# Nanobody replacements against an archaeal L7Ae family protein

The target was an archaeal protein of the ribosomal L7Ae/L30e/S12e/Gadd45 family.

Target sequence: MEILIEIKKLIGSEKLIIGADRVLKYLKAGKIEKVILASNCNKDVFGEIEHFANFSEVKIEKLDIPNDELGTVCKKPFSVAVVGILK

Starting nanobody, numbered sequentially rather than by an antibody scheme: QVQLVETGGGLVQPGGSLRLSCTASGFTFSKEFMTWYRQAPGKQRELVAVISGSGRYRNYTDSVRGRFTISRDNTKNMVYLQMNSLKPEDTAVYYCNVLVSDSWGQGTQVTVSS

Predicted starting complex, target first:
């Protein structure tokens, strides 16, 4: 429940990164504090995030909600499988 | 314009039960995560429960887990909070809301007292 409130507070800010490709880019640059995953996030995407997160202090949180509902939380008209929060 | 009307509050003894209702209008109800908040006198408003648009995801603050149940009826644009095993510390004004919104209704008073 706290994760949903955290996302809500960051909507519209530069700290909230939407989408797997963008999150991976910032993760590789060491700029991600936390990664949030939908329940149905693709296993290859999850594995790639896990690989790079193991080299840093990145927290990974997997939600019980699917990507269409996570998209709604983020106020996006499309499904969202991966969200990042910048340092 | 988002409109939220909370009902079902009242005075109840410790250990008792109440069912709160929320009628919502002015937005696409079935898509939105809905919440219950409460505010006790002199305290900040706190999130109590959340439910996804489909109703498949539900979560609660620790102090009410196992006692309160959030539910929704998308055909009636209604959100409910079933409150069981009520305690004096549950005394508050209860508000429903959309998860991502600053619009508030008047709330419904719940008082738990012997």
């Amino acid at each position: 429940m706290e994760i949903l409130i955290e996302i809500k507070k960051l909507i519209g800010s530069e700290k909230l990164i939407i989408g797997a490709d963008r999150v991976l880019k910032y993760l590789k640059a060491g700029k991600i504090e936390k990664v949030i995953l939908a329940s149905n996030c693709n296993k290859d995407v999850f594995g790639e995030i896990e690989h790079f997160a193991n080299f840093s202090e990145v927290k990974i949180e997997k939600l019980d909600i699917p990507n269409d509902e996570l998209g709604t939380v983020c106020k996006k008209p499309f499904s969202v499988a991966v969200v990042g929060i910048l340092k | 314009q988002v409109q939220l009307v909370e009902t079902g509050g009242g005075l109840v003894q410790p250990g008792g039960s109440l069912r709160l209702s929320c009628t919502a209008s002015g937005f696409t109800f079935s898509k939105e995560f809905m919440t219950w908040y409460r505010q006790a006198p002199g305290k900040q408003r706190e999130l109590v429960a959340v439910i996804s648009g489909s109703g498949r995801y539900r979560n609660y603050t620790d102090s009410v887990r196992g006692r309160f149940t959030i539910s929704r009826d998308n055909t009636k644009n209604m959100v409910y909070l079933q409150m069981n095993s009520l305690k004096p510390e549950d005394t508050a004004v209860y508000y429903c809301n959309v998860l991502v919104s600053d619009s508030w209704g008047q709330g419904t008073q719940v008082t738990v007292s012997s």

All structures and effects on binding here were computed predictions, and none was measured.

## K31V, F33L and G53A

In the starting binder, F33 in CDR1 rested against the target's L4, I65, E69 and V73. K31 grazed target T72, and G53 in CDR2 grazed target E69. The three replacements reduced predicted affinity, so the start remained the running best.

The mutant could not be placed reliably on the target. Leucine may have covered the patch less fully than the aromatic ring, although the other changes could have contributed.

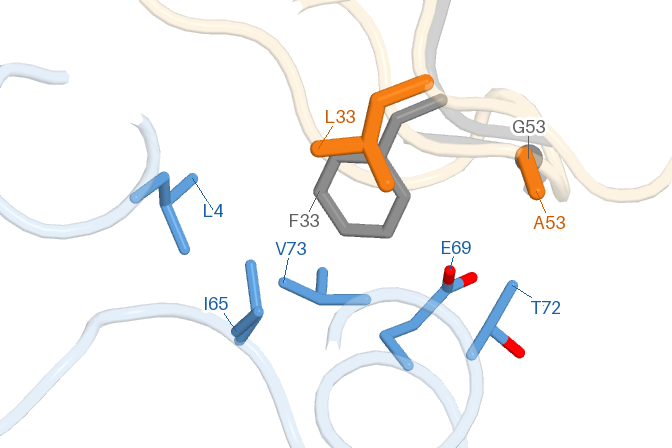
F33L and G53A near target L4, I65, E69, T72 and V73, with old side chains in gray, new ones in orange and target residues in blue. The close-ups each come from a single predicted structure, whose polar contacts are dashed; the description keeps to bonds found in a majority of the models.

## E32Q and F33G

This mutant neutralized binder E32, which lightly touched target K75, and removed the F33 ring from target L4, I65, E69 and V73. Modeling suggested that the pair loosened binding relative to the running best.

No convincing complex emerged. Glycine would have left the hydrophobic patch uncovered, a plausible cause that was not tested alone.

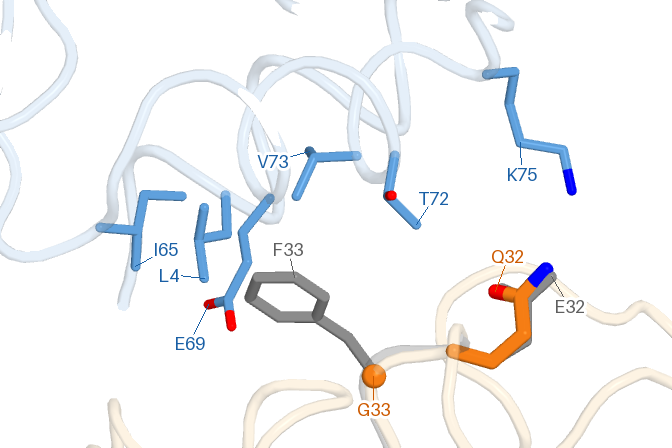
F33G and E32Q laid onto the earlier pose, near target L4, I65, E69, V73 and K75.

## G53F and L99A

Binder G53 sat at the edge of target E69, while L99 in CDR3 leaned on target V73 and made a backbone hydrogen bond to target K8. The G53F/L99A mutant was predicted to bind worse and was dropped.

Its position on the target was uncertain. Lost packing at 99 or crowding at 53 could each have been responsible.

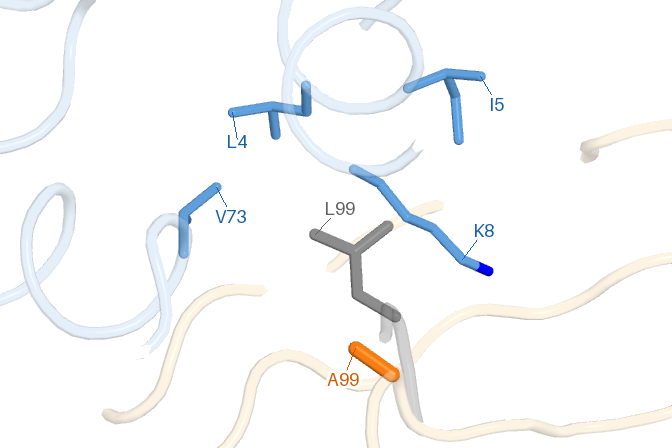
L99A laid onto the earlier pose, beside target L4, I5, K8 and V73.

## L99F

Here binder L99, the neighbor of target V73 and K8, was changed alone. Swapping in phenylalanine gave a stronger predicted binder, which became the running best.

F99 kept the backbone hydrogen bond to target K8 and lay against L4, I5 and K8 on a target helix. Binder V100 also traded its packing against target K8 for V73. The broad ring probably covered this helix face, including the aliphatic part of the lysine, better than leucine had.

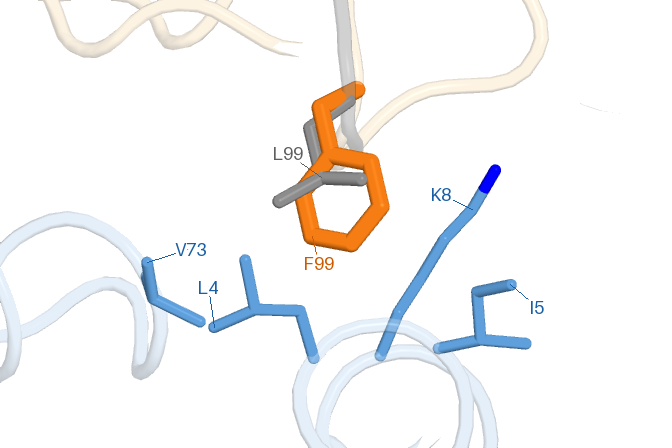
L99F among target L4, I5, K8 and V73.

## V50L and R56N

In the binder's CDR2, V50 touched target M1 and R56 formed a salt bridge with target E69. Per the model, the pair probably boosted affinity, and both replacements were carried forward.

L50 reached target L4, while N56 had no lasting contact. The longer hydrophobic side chain may have outweighed the loss of the salt bridge, but the two effects were not separated.

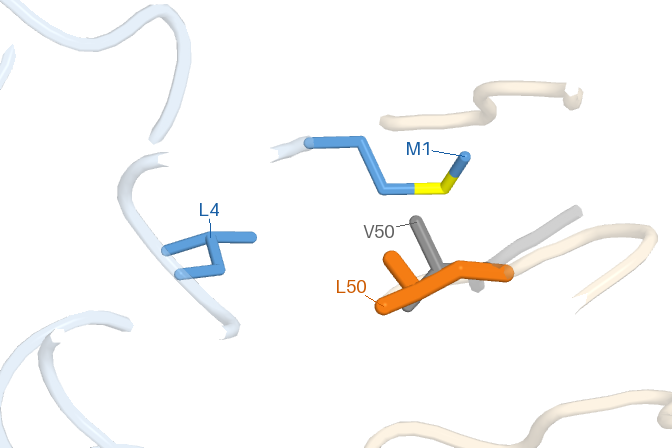
V50L beside target M1 and L4.

## S54K and F99I

Binder S54 made side-chain and backbone hydrogen bonds to target E69, and F99 covered target L4, I5 and K8. Replacing them with lysine and isoleucine sharply reduced predicted affinity.

No dependable binding mode was found. Lysine was probably too long to reproduce serine's close hydrogen bond, and branched isoleucine probably could not stand in for a flat ring.

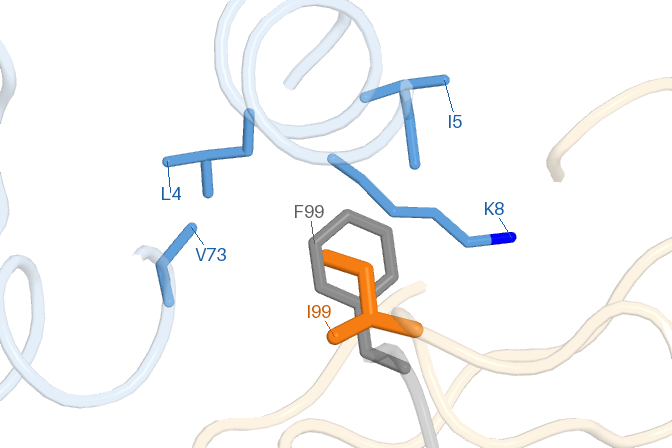
F99I near target L4, I5, K8 and V73.

## G53Y and S54A

Both binder positions faced target E69, G53 only marginally and S54 through hydrogen bonds. The modeled complex suggested that this mutant bound more loosely than the running best.

Y53 lay against target D68, E69 and T72, with a hydrogen bond to D68 and a backbone one to E69. Binder Y57 gained a hydrogen bond to the backbone of target M1, but A54 retained only the backbone bond to E69. The new contacts may not have repaid the loss of the serine hydroxyl, since a partly buried carboxylate needs polar partners.

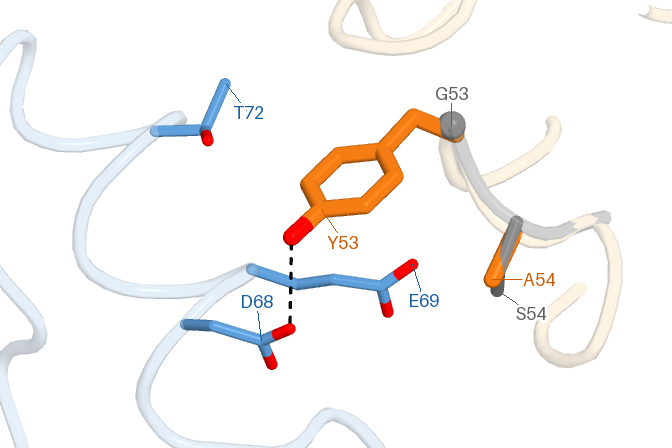
G53Y and S54A beside target D68, E69 and T72.

## E32Q, S101D and D102L

These binder positions were peripheral: E32 brushed target T72, S101 brushed target K8, and D102 had no consistent partner. For this mutant the interface was predicted to bind better, making it the running best.

Q32 still brushed T72, D101 made no stable contact, and L102 only just reached K8. Elsewhere, binder Y37 in the framework gained a hydrogen bond to target K8, and Y57 gained one to the backbone of target M1. Binder L50 lost target L4 and was left resting on M1. The replaced residues' own contacts did not explain the gain, which may have come from a small adjustment of the whole interface.

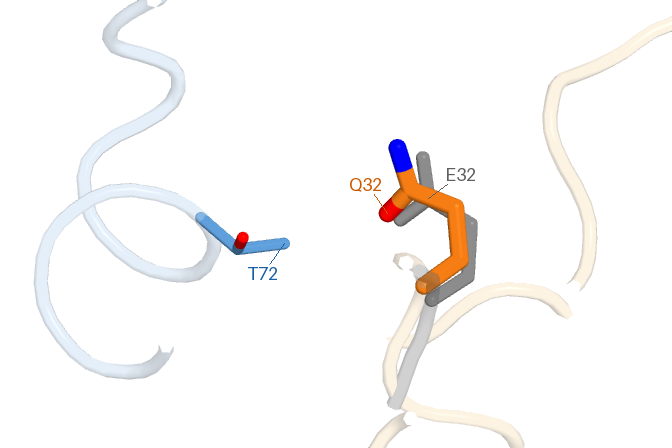
E32Q next to target T72.

## Y57E, V100F and L102A

Binder Y57 hydrogen-bonded to the backbone of target M1 and covered target L4, D64 and I65. V100 sat against target V73 and K75, and L102 skimmed K8. Swapping in all three replacements left a much weaker predicted binder.

The model found no clear arrangement for the complex. Glutamate would have removed aromatic packing and put a negative charge near target D64, while phenylalanine may have been too bulky at 100.

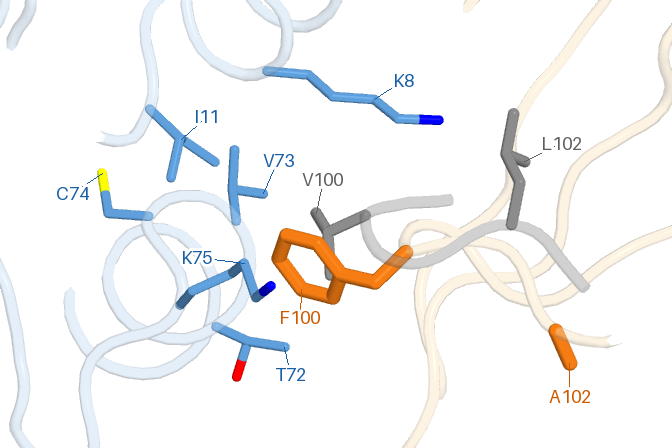
V100F and L102A near target K8, I11, V73 and K75.

## F33Y and F99L

Binder F33 contacted target I65, E69 and V73, and F99, here returned to leucine, contacted target L4, I5 and K8. Per the model, the pair probably lowered affinity a great deal.

The nanobody docked differently. Y33 met target A53, N54 and I60, with a backbone hydrogen bond to E50, and L99 met target L37, F46 and K62, with a backbone hydrogen bond to K62. The move more likely reflected a spoiled fit at the original site than a useful second site.

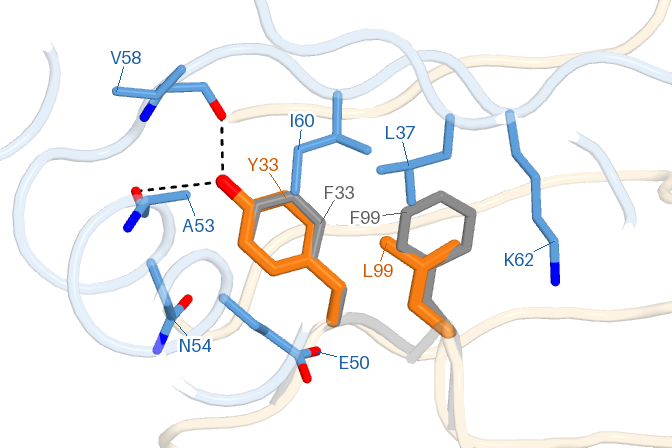
F33Y and F99L with the old binder laid onto the new pose, near target L37, E50, A53, N54, I60 and K62.

## L50P

Binder L50, which rested on target M1, was changed to proline. The replacement greatly reduced predicted affinity.

No reliable docking remained. Proline lacks a backbone NH and usually fits poorly in a beta strand, so it may have distorted the base of CDR2 as well as changing the contact.

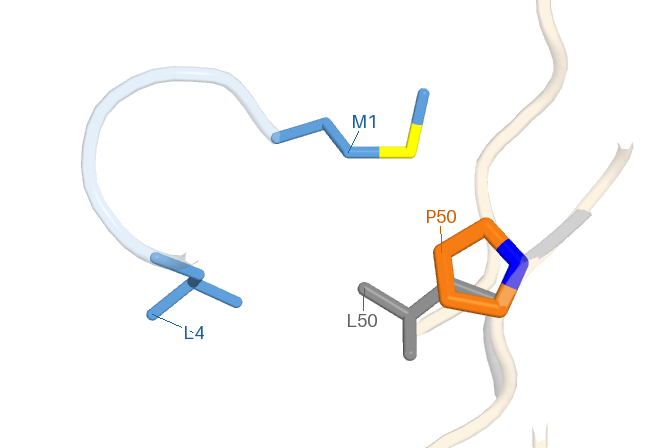
L50P laid onto the earlier pose, beside target M1 and L4.

## F99Q

This mutant put glutamine in place of the binder ring that covered target L4, I5 and K8. Modeling suggested far looser binding than for the running best.

The complex was poorly defined. Glutamine could in principle have kept the backbone hydrogen bond, so this single replacement pointed to hydrophobic packing as the main job of position 99.

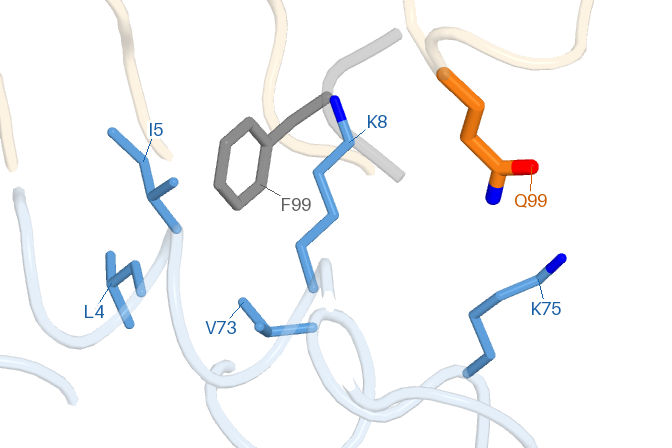
F99Q laid onto the earlier pose, near target L4, I5, K8, V73 and K75.

## F33G, L50F and F99L

Binder F33 lay on target I65, E69 and V73, L50 on target M1, and F99 on target L4, I5 and K8. The triple mutant was predicted to bind far worse.

It had no trustworthy placement. Removing the rings at 33 and 99 probably stripped away much of the central packing, and a new ring at 50 did not rescue it.

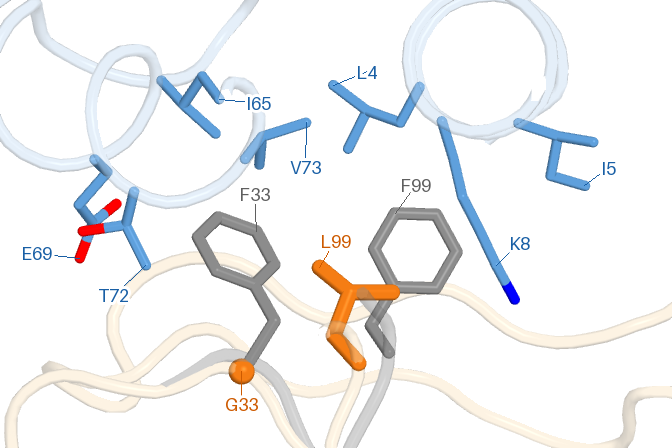
F99L and F33G laid onto the earlier pose, near target L4, I5, K8, I65, E69 and V73.

## S54K and N59I

Binder S54 hydrogen-bonded to target E69, and N59 leaned on target M1. Swapping in lysine and isoleucine made the nanobody a much weaker binder in the prediction.

K54 formed a salt bridge with target D68 in place of the E69 bonds, and I59 still touched M1. Binder Y37 lost its hydrogen bond to target K8, L50 its packing on M1, and Y57 its hydrogen bond to M1. The new charge pair apparently came at the cost of the surrounding network, though either replacement could have disturbed it.

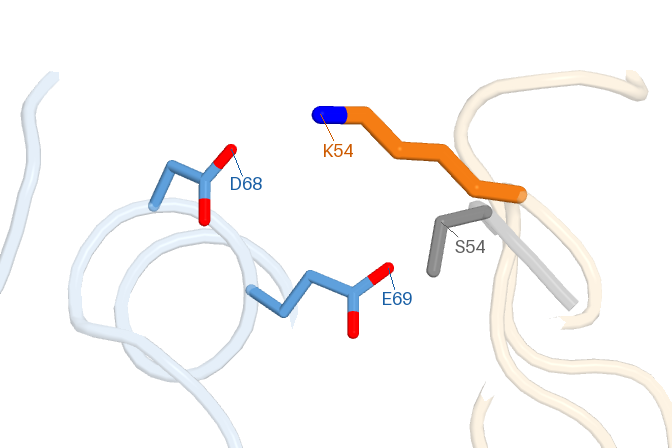
S54K beside target D68 and E69.

## F33Y

This replacement added only a hydroxyl to binder F33, the ring against target I65, E69 and V73. Per the model, it probably lowered affinity steeply.

The mutant found no well-supported orientation. The likeliest reading was a snug, largely nonpolar site with no room or suitable partner for a hydroxyl.

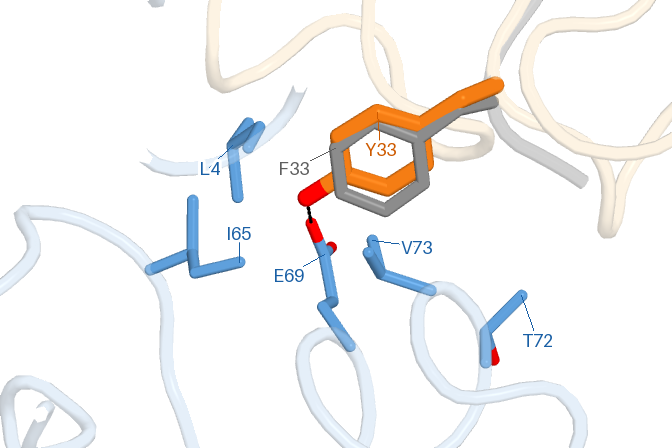
F33Y among target L4, I65, E69, T72 and V73.

## V100E

Binder V100, which sat against target V73 and K75, became glutamate. The replacement strongly reduced predicted affinity.

No credible complex was obtained. Despite the nearby lysine, the position seemed to need nonpolar contact, and a carboxylate against target V73 would have been costly to desolvate.

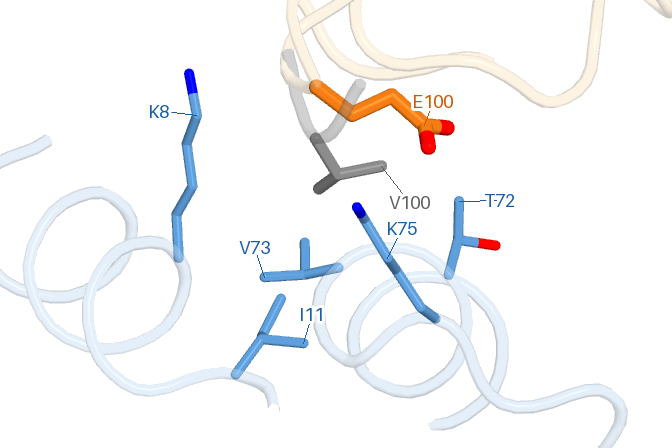
V100E near target K8, I11, T72, V73 and K75.

## V100W

The same binder valine beside target V73 and K75 was next changed to tryptophan. The modeled complex suggested looser binding than for the running best.

W100 touched target K8, I11, V73 and K75, and binder D101 gained a salt bridge with K8, but F99 lost contact with target I5. The hydrophobic indole was tolerated better than glutamate, yet its bulk may have nudged the neighboring ring out of place.

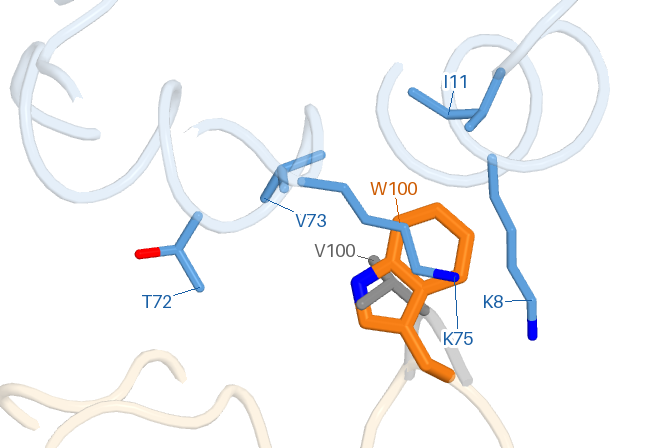
V100W near target K8, I11, T72, V73 and K75.

## L50G and L102W

Binder L50 contacted target M1, while L102 only grazed target K8. With glycine and tryptophan in their places, the mutant was predicted to bind far worse.

Its binding geometry was unresolved. Glycine may have left a gap at M1 and loosened CDR2, although crowding by tryptophan could not be excluded.

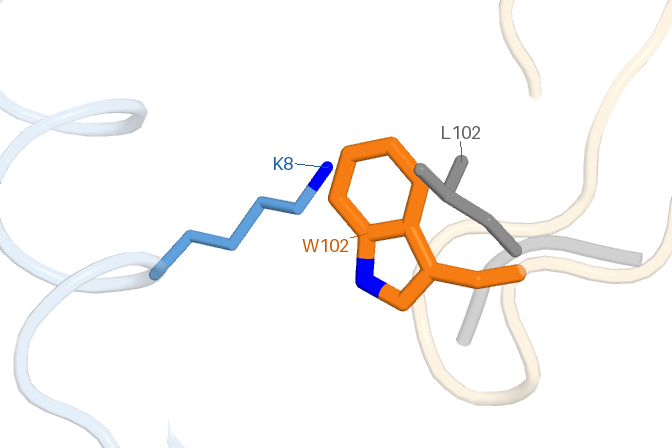
L102W laid onto the earlier pose, beside target K8.

## The overall best: E32Q, V50L, R56N, L99F, S101D and D102L

Final sequence: QVQLVETGGGLVQPGGSLRLSCTASGFTFSKQFMTWYRQAPGKQRELVALISGSGNYRNYTDSVRGRFTISRDNTKNMVYLQMNSLKPEDTAVYYCNVFVDLSWGQGTQVTVSS

This design was predicted to bind far better than the start, with moderate confidence in its modeled interface.

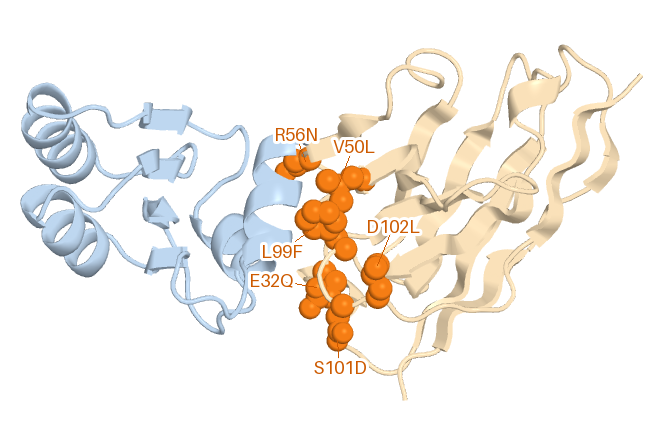
The whole final complex, with the target in pale blue, the binder in pale orange and side chains that differ from the start as orange spheres.

The predictions favored a binder with phenylalanine at both 33 and 99, the first against target I65, E69 and V73 and the second against target L4, I5 and K8. Of the retained replacements, only L99F was shown to help on its own. Around those rings, the preferred design used moderately sized aliphatic residues: L47 and L50 near target M1, and V100 against target V73 and K75.

The favored polar contacts came from hydroxyls. Binder S52 and S54 held target E69, Y37 held target K8, and Y57 bonded to the backbone of target M1 while covering L4, D64 and I65.

The predictions argued most directly against a hydroxyl at 33, proline at 50, a polar side chain at 99, and negative charge or great bulk at 100. Mutants that shrank F33 or replaced S54 also fared worse, though always alongside other changes. Extra contacts and new salt bridges were not favored when they came at the expense of existing packing and hydrogen bonds.